Designing a minibinder against a DjlA N-terminal domain protein

A phenylalanine offers its aromatic ring at the heart of this mostly helical site, among other hydrophobic side chains, histidines and glutamates. The target is a co-chaperone DjlA N-terminal domain-containing protein from unclassified Bacteroidota, and the sequence may cover just one domain.

Target sequence: MNFKDYYTAIGRLVYAIAKADGSIQTEESAKIFHFVISQIVNLEKDSGGTGKNALEAFNTEREFHRLKKMNATVQEAYNGFVDFLDKNKQHFDGKMKKTCLDIMEKVAMAYNGVEDPEKAIIDKVKEKINSI

Starting binder: SQAEAIRDAIEYLLEKRREYRRVYRELERRKARLRSGSGDDDDDDDDDDDDDDDDDLEELEKQLDALSFALEMIDKFIKILLKALKNQ

Structure prediction before any mutation:
């Protein structure tokens, strides 16, 4: 499995949750950016500081930015995430499933509570992840 | 090449830092206007806007905090990437 594609798919997931309530303002983008980059910095503490893992994980931020610039819909981002899952289900183990679910919950909580649109997308993602 | 990908990431981060610094400075100016304008050209005591000013100041502070945290993380990540580039 290509970890660049995995982290790109996570960017789609994060965007779908952030977009669920409507437009994403600059300060909201900064909160998501801070969360994503904090995870990458923590990942580098666990690795030898080679930058390779950080570079792969940075694709989460690149994809989030790309989708925001396009003003992509929740459905477009969700479909892009599901497409990755379908194409990579043979490599998507229980640890990766749990990681995606944990990231999703943390983003939803950092976005100041879970509202009905966010809950709907979260439930769809849980259902899809558990079906593969 | 990995060196090229690292340089591209640094360039992206430098652009994001420029964007967030610009927005941060604009919000600081708005905050300064709100604090000074409350006792300024309106020499009368029209205070029907006081509640809006307090809410606006609180919102500006939250926005400034979010940008400050993002800016701090940009600088940390650039340091990581510069170290990685040096090892290429």
């Amino acid at each position: 499995m290509n970890f660049k594609d995995y982290y790109t798919a996570i960017g789609r997931l994060v965007y779908a949750i952030a977009k669920a309530d409507g437009s994403i303002q600059t300060e909201e983008s900064a909160k998501i950016f801070h969360f994503v980059i904090s995870q990458i910095v923590n990942l580098e503490k666990d690795s030898g500081g080679t930058g390779k893992n950080a570079l792969e994980a940075f694709n989460t931020e690149r994809e989030f930015h790309r989708l925001k610039k396009m003003n992509a819909t929740v459905q477009e981002a969700y479909n892009g995430f599901v497409d990755f899952l379908d194409k990579n289900k043979q490599h998507f183990d229980g640890k990766m499933k749990k990681t995606c679910l944990d990231i999703m919950e943390k983003v939803a909580m950092a976005y100041n509570g879970v509202e009905d649109p966010e809950k709907a997308i979260i439930d769809k993602v849980k259902e899809k992840i558990n079906s593969i | 090449s990995q060196a090229e990908a690292i340089r591209d990431a640094i360039e992206y981060l430098l652009e994001k830092r420029r964007e967030y610094r610009r927005v941060y400075r604009e919000l600081e100016r708005r905050k300064a206007r709100l604090r000074s304008g409350s006792g300024d050209d309106d020499d009368d005591d029209d205070d029907d806007d006081d509640d809006d000013d307090d809410d606006d100041l609180e919102e500006l502070e939250k926005q400034l905090d979010a940008l400050s945290f993002a800016l701090e993380m940009i600088d940390k990540f650039i340091k990581i990437l510069l170290k990685a580039l040096k090892n290429q």

The 88-residue binder meets the site with two helices, both touching that phenylalanine, target F33. Each trial makes one mutation in the best design so far, called the reference. All structures and binding effects here come from computation rather than measurement.

1. Y12H replaces a tyrosine on the binder's first helix that lies against target F58, E61 and H65 and hydrogen-bonds to E61. The variant is expected to be a stronger binder and becomes the reference. Histidine keeps the same partners and the hydrogen bond, so the contacts do not explain the gain. Its smaller, more polar ring may suit this partly charged patch.

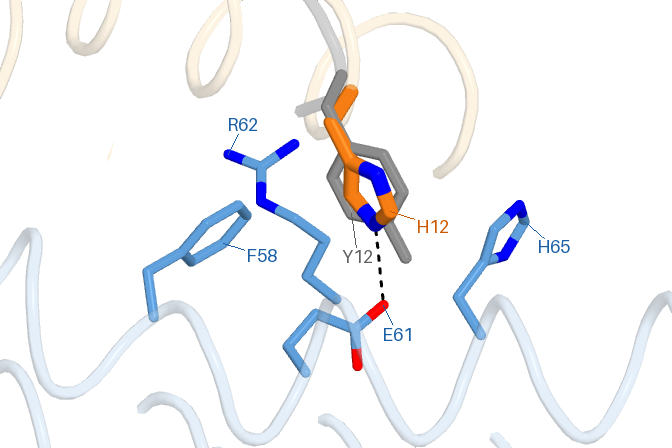
Y12H beside target F58, E61, R62 and H65, with the old side chain gray, the new one orange and target residues blue. The close-ups each come from a single predicted structure, whose polar contacts are dashed; some don't hold up in repeat predictions, and the text doesn't count them.

2. F77V changes a second-helix phenylalanine that rests on target I37, I40, A54 and F58. The modelled interface deteriorates, and F77 stays. Valine still meets I37 and I40 but loses A54 and F58, while binder Y20 loses target T26. Valine is hydrophobic too, but probably too short to span this patch.

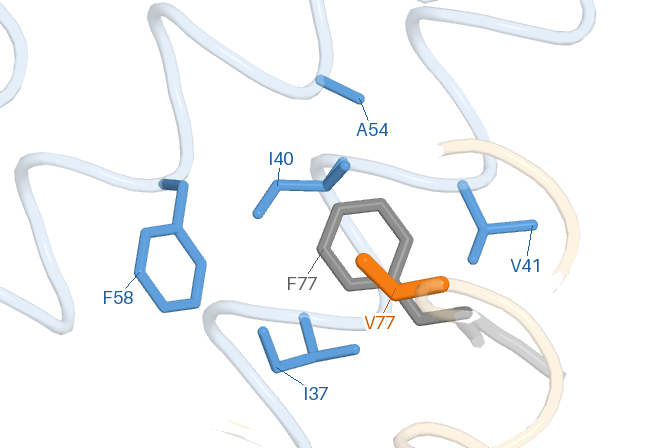
F77V among target I37, I40, V41, A54 and F58.

3. Q63H swaps a binder glutamine that touches and hydrogen-bonds to target E27. It comes out behind in the prediction and is dropped. Histidine preserves both interactions, and binder F77 even gains target V41, so the contacts leave the setback unexplained.

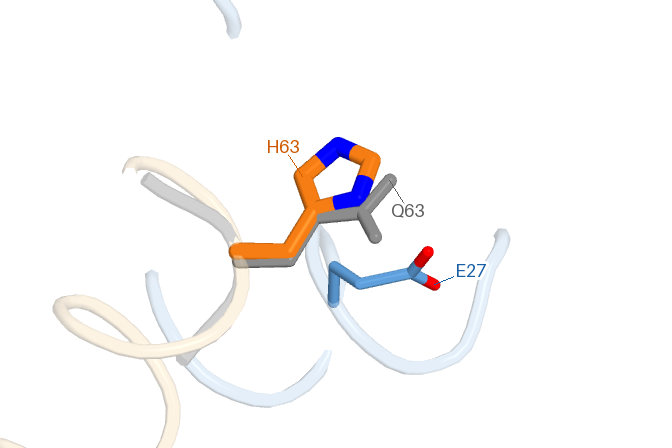
Q63H next to target E27.

4. Q63Y puts tyrosine in place of the same glutamine, the hydrogen-bond partner of target E27. This is expected to reduce affinity greatly, and the reference stands. Tyrosine touches E27 without the hydrogen bond, and binder A70 loses target A30. A bulky ring may fit poorly here. The bond cannot be the whole story, since histidine keeps it and still falls behind.

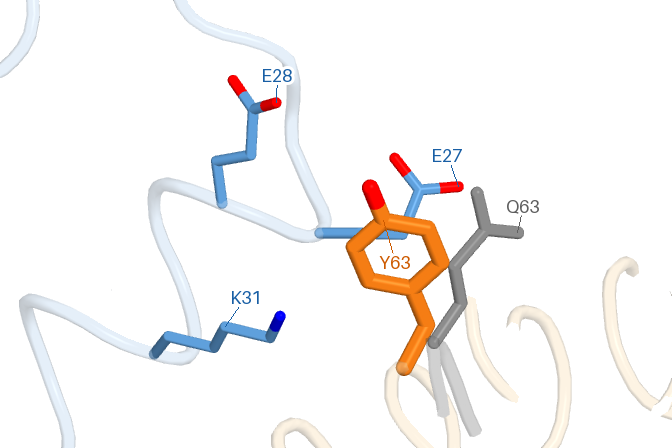
Q63Y with target E27, E28 and K31.

5. A70I enlarges a binder alanine that sits against target A30. The variant comes out far behind in the prediction and is set aside. It cannot be placed reliably on the target, so there are no new contacts to read. Plausibly the helices approach too closely here to admit a larger, branched side chain.

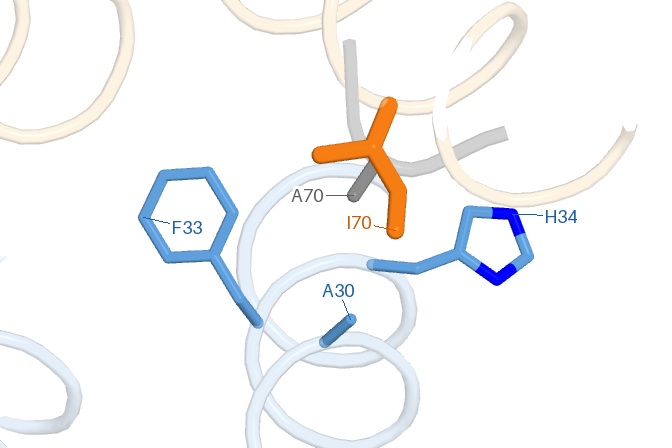
A70I with target A30, F33 and H34.

6. A9S adds a hydroxyl to a binder alanine that contacts target F58. A weaker binder is expected, so alanine remains. Serine retains F58 and forms a hydrogen bond to target R62. A new bond need not be a net gain: this one may fail to repay the cost of drawing a hydroxyl out of water and against a hydrophobic ring.

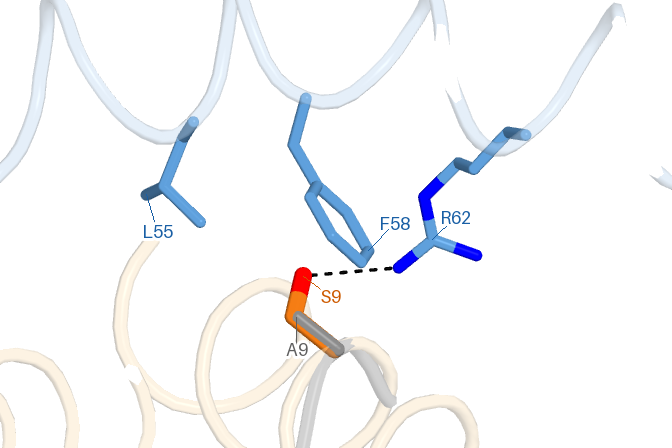
A9S near target L55, F58 and R62.

7. Q2F replaces a glutamine near the binder's N-terminus that leans on target L55. The modelled interface improves, and F2 joins H12 in the reference. The ring keeps L55 and extends to target G51 and K52, although binder A5 loses L55. A broad nonpolar face probably covers this junction of loop and helix better than glutamine does.

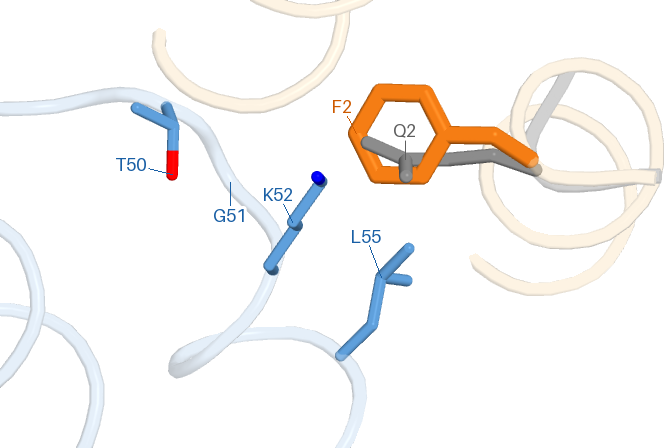
Q2F beside target T50, G51, K52 and L55.

8. L81A shortens a binder leucine that only grazes target L55. The result is expected to be a much weaker binder and is discarded. Alanine makes no lasting target contact, while binder Q63 gains a hydrogen bond to target E27. These small changes hardly account for the outcome. Leucine may instead support the packing between the binder's own helices.

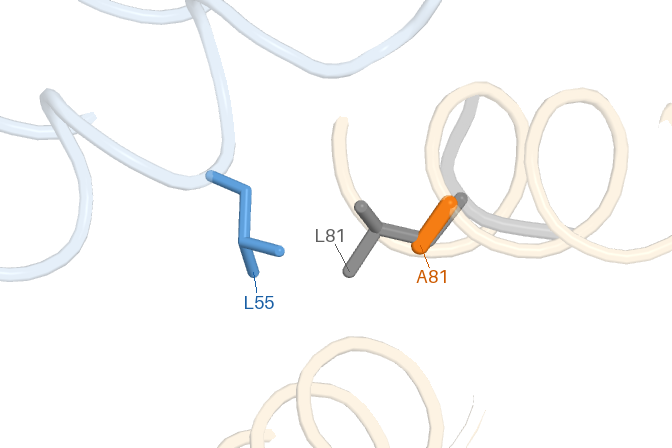
L81A with target L55.

9. H12Y restores the original tyrosine where binder H12 touches target F58, E61 and H65 and hydrogen-bonds to E61. The reversal is expected to reduce affinity, so H12 stays. Direct contacts are again unchanged. Elsewhere, binder A70 gains target F33, but binder I6 loses target L55 and binder K16 loses its salt bridge to E61. The preference for histidine, now seen with either Q2 or F2, may reflect how it accommodates its neighbours.

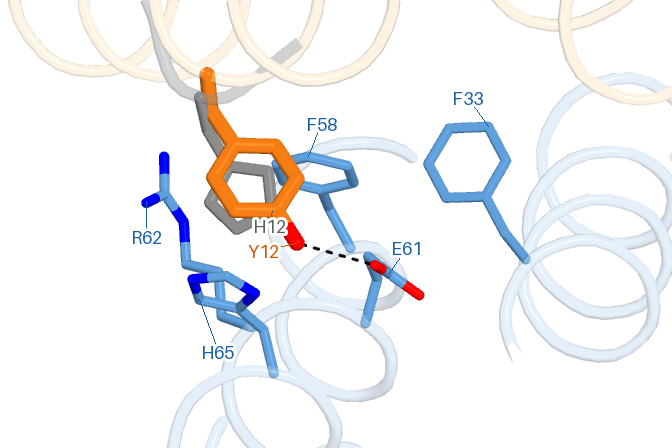
H12Y among target F33, F58, E61, R62 and H65.

10. Q63H returns, now in the reference carrying F2, where the glutamine touches target E27 without a hydrogen bond. The prediction is essentially level, and Q63 is retained. Histidine also touches E27, and binder A5 regains target L55. Comparison with trial 3 suggests that a mutation's cost can depend on the surrounding design.

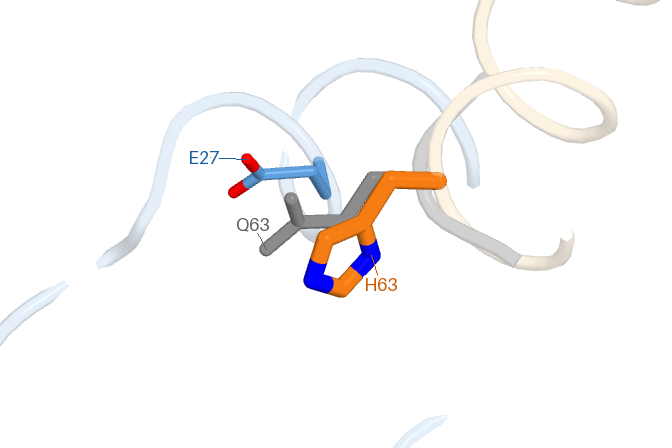
Q63H alongside target E27.

11. K16I replaces a binder lysine that lies against target F33 and H65, hydrogen-bonds to H65 and forms a salt bridge with target E61. The modelled interface deteriorates sharply, and lysine stays. Isoleucine keeps only F33. Binder H12 and I6 also lose packing against target E61 and L55, respectively, though binder Q63 gains a hydrogen bond to target E27. Isoleucine seems to mimic lysine's hydrocarbon stem while lacking its reach and polar tip.

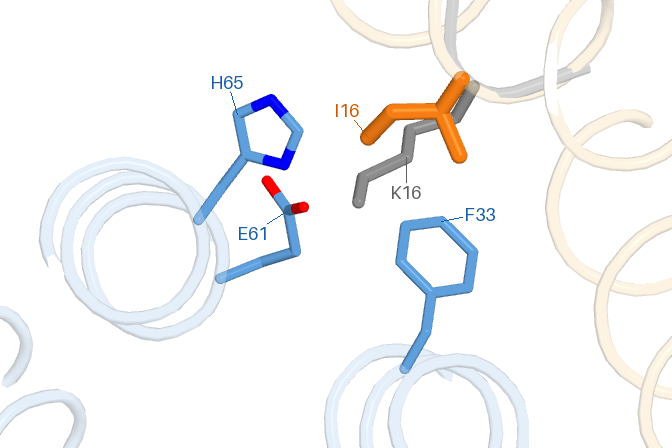
K16I with target F33, E61 and H65.

12. F2V exchanges the binder ring covering target G51, K52 and L55 for a small branched side chain. It comes out behind in the prediction, leaving F2 in place. Valine merely brushes L55. Binder A5 regains that leucine, while binder I80 loses target E44. Together with trial 7, this suggests that position 2 benefits from breadth, beyond simply being hydrophobic.

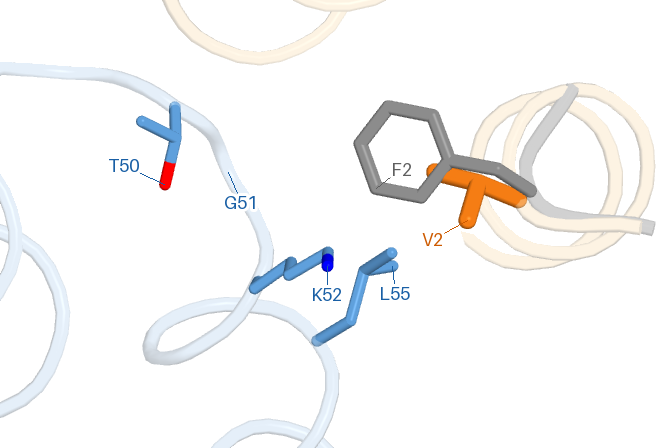
F2V near target T50, G51, K52 and L55.

13. M73F alters a binder methionine that lies along target H34, I37, S38 and V41. The variant is expected to be a weaker binder and is not kept. Phenylalanine holds all but V41. On the other binder helix, A5 replaces I6 against target L55, and K16 gains packing on target E61 but loses its hydrogen bond to target H65. Flexible methionine probably follows this surface better than a rigid ring.

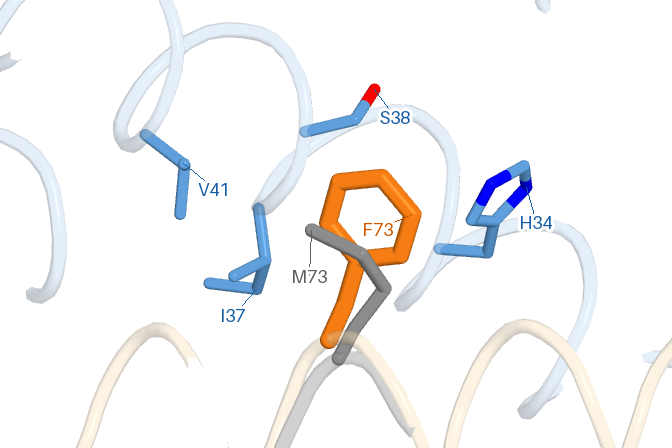
M73F against target H34, I37, S38 and V41.

14. A70N introduces an amide at a binder alanine that now only lightly touches target A30, F33 and H34. This is expected to reduce affinity substantially, so A70 remains. Asparagine presses on F33 and H34, but binder M73 loses target H34 and S38, and binder I80 loses target V41. As with isoleucine, the likely problem is bulk, which could wedge the second helix away from the target.

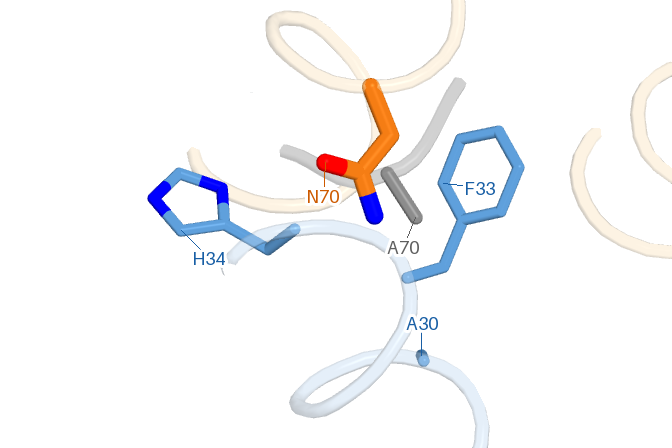
A70N beside target A30, F33 and H34.

15. K16Q puts a neutral amide in place of the binder lysine that engages target F33, E61 and H65. The variant falls far behind in the prediction and is dropped. Glutamine keeps the hydrogen bond to H65 but loses the packing and the salt bridge, and binder A5 again replaces I6 on target L55. Isoleucine and glutamine each appear to supply only part of what lysine offers.

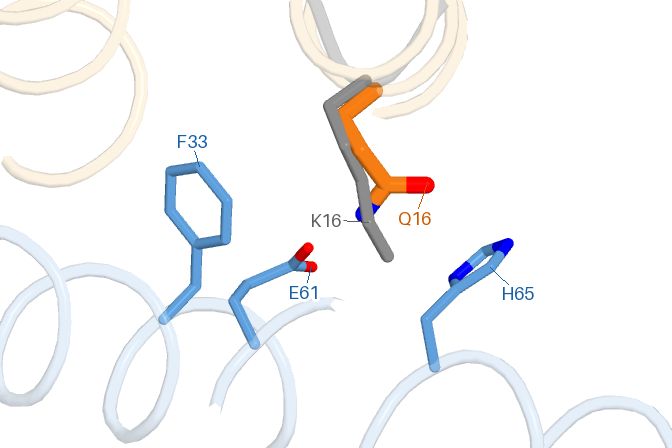
K16Q near target F33, E61 and H65.

16. Y20R replaces a binder tyrosine resting on target A30 and F33. A far weaker binder is expected, and the reference is unchanged. No dependable bound arrangement emerges, so any explanation is tentative. A flexible, charged arginine may be a poor substitute for an aromatic ring on this nonpolar surface.

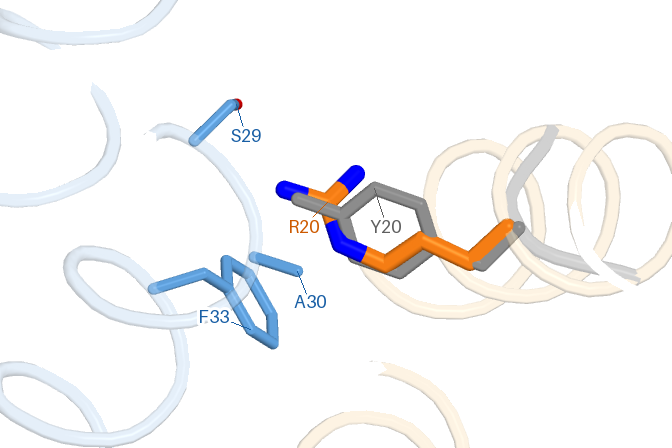
Y20R laid onto the reference's pose, with target S29, A30 and F33.

17. I74A trims a binder isoleucine that contacts target F33. The mutation is expected to enhance affinity and enters the reference. Alanine still touches F33, and binder Y20 gains a hydrogen bond to target S29. Less bulk may let the helices settle more comfortably around F33. Binder I6 loses target L55 and binder K16 loses its salt bridge to target E61, so that bridge alone is unlikely to explain lysine's value.

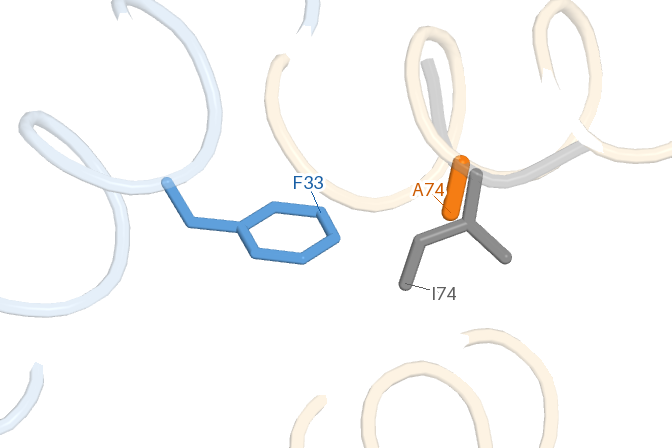
I74A next to target F33.

18. D49E lengthens an acidic binder residue that has no persistent contact with the target. Predicted affinity is about the same, and D49 is kept. Glutamate finds no steady partner either, as seems reasonable for a change that preserves charge away from the interface.

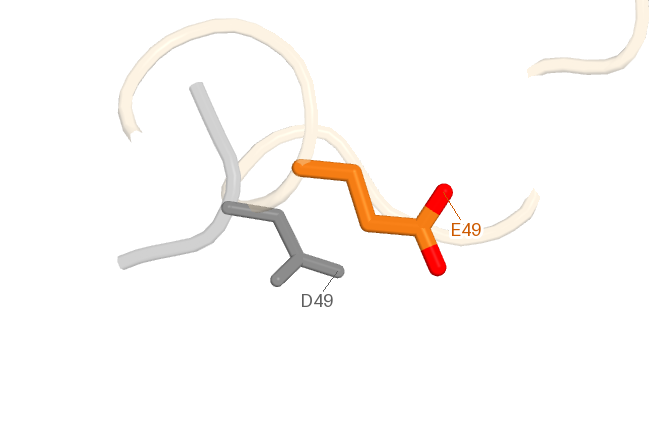
D49E, with no target residue close enough to be drawn.

19. Q63K places a positive charge where the binder's glutamine touches target E27. It comes out far behind in the prediction, and glutamine stays. Lysine beside glutamate might suggest a salt bridge, but the variant has no trustworthy placement, so contacts cannot explain the result. Opposite charges alone appear insufficient here.

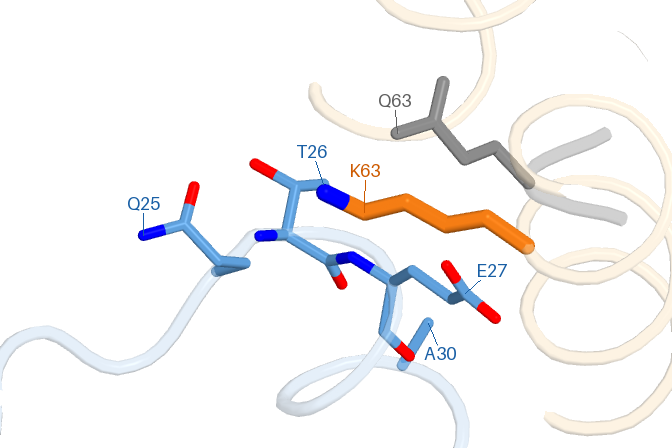
Q63K laid onto the reference's pose, with target Q25, T26, E27 and A30.

The best design is the reference from trial 17, carrying Q2F, Y12H and I74A. It comes out far ahead of the start in the prediction, and its interface is modelled with confidence.

Final binder: SFAEAIRDAIEHLLEKRREYRRVYRELERRKARLRSGSGDDDDDDDDDDDDDDDDDLEELEKQLDALSFALEMADKFIKILLKALKNQ

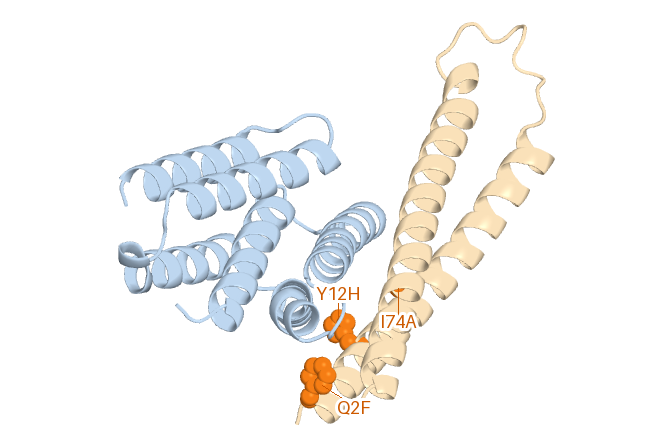
The final complex, with the target pale blue, the binder pale orange and the side chains changed by Q2F, Y12H and I74A as orange spheres.

Against this target, the predictions favor hydrophobic coverage matched to the available space. Binder position 2 suits a broad ring over target G51, K52 and L55, and position 77 a ring spanning target I37, I40, V41, A54 and F58. Flexible methionine is preferred to phenylalanine at 73. Around target A30 and F33, the favored combination is an aromatic binder Y20 with small alanines at 70 and 74. Binder L13 also touches target F33 and F58, though it is untested.

Near target E61 and H65, the predictions favor histidine over tyrosine at binder position 12, and lysine, with its long stem and charged tip, at 16. Facing target E27, nothing tried surpasses glutamine at 63. Leucine is worth keeping at 81 despite its scant target contact.

The predictions argue against enlarging binder position 70, shrinking the rings at 2 and 77, adding a hydroxyl at 9, and introducing arginine at 20 or lysine or tyrosine at 63. Throughout, they favor side chains that fit their surroundings over an extra hydrogen bond or a tempting charge pair.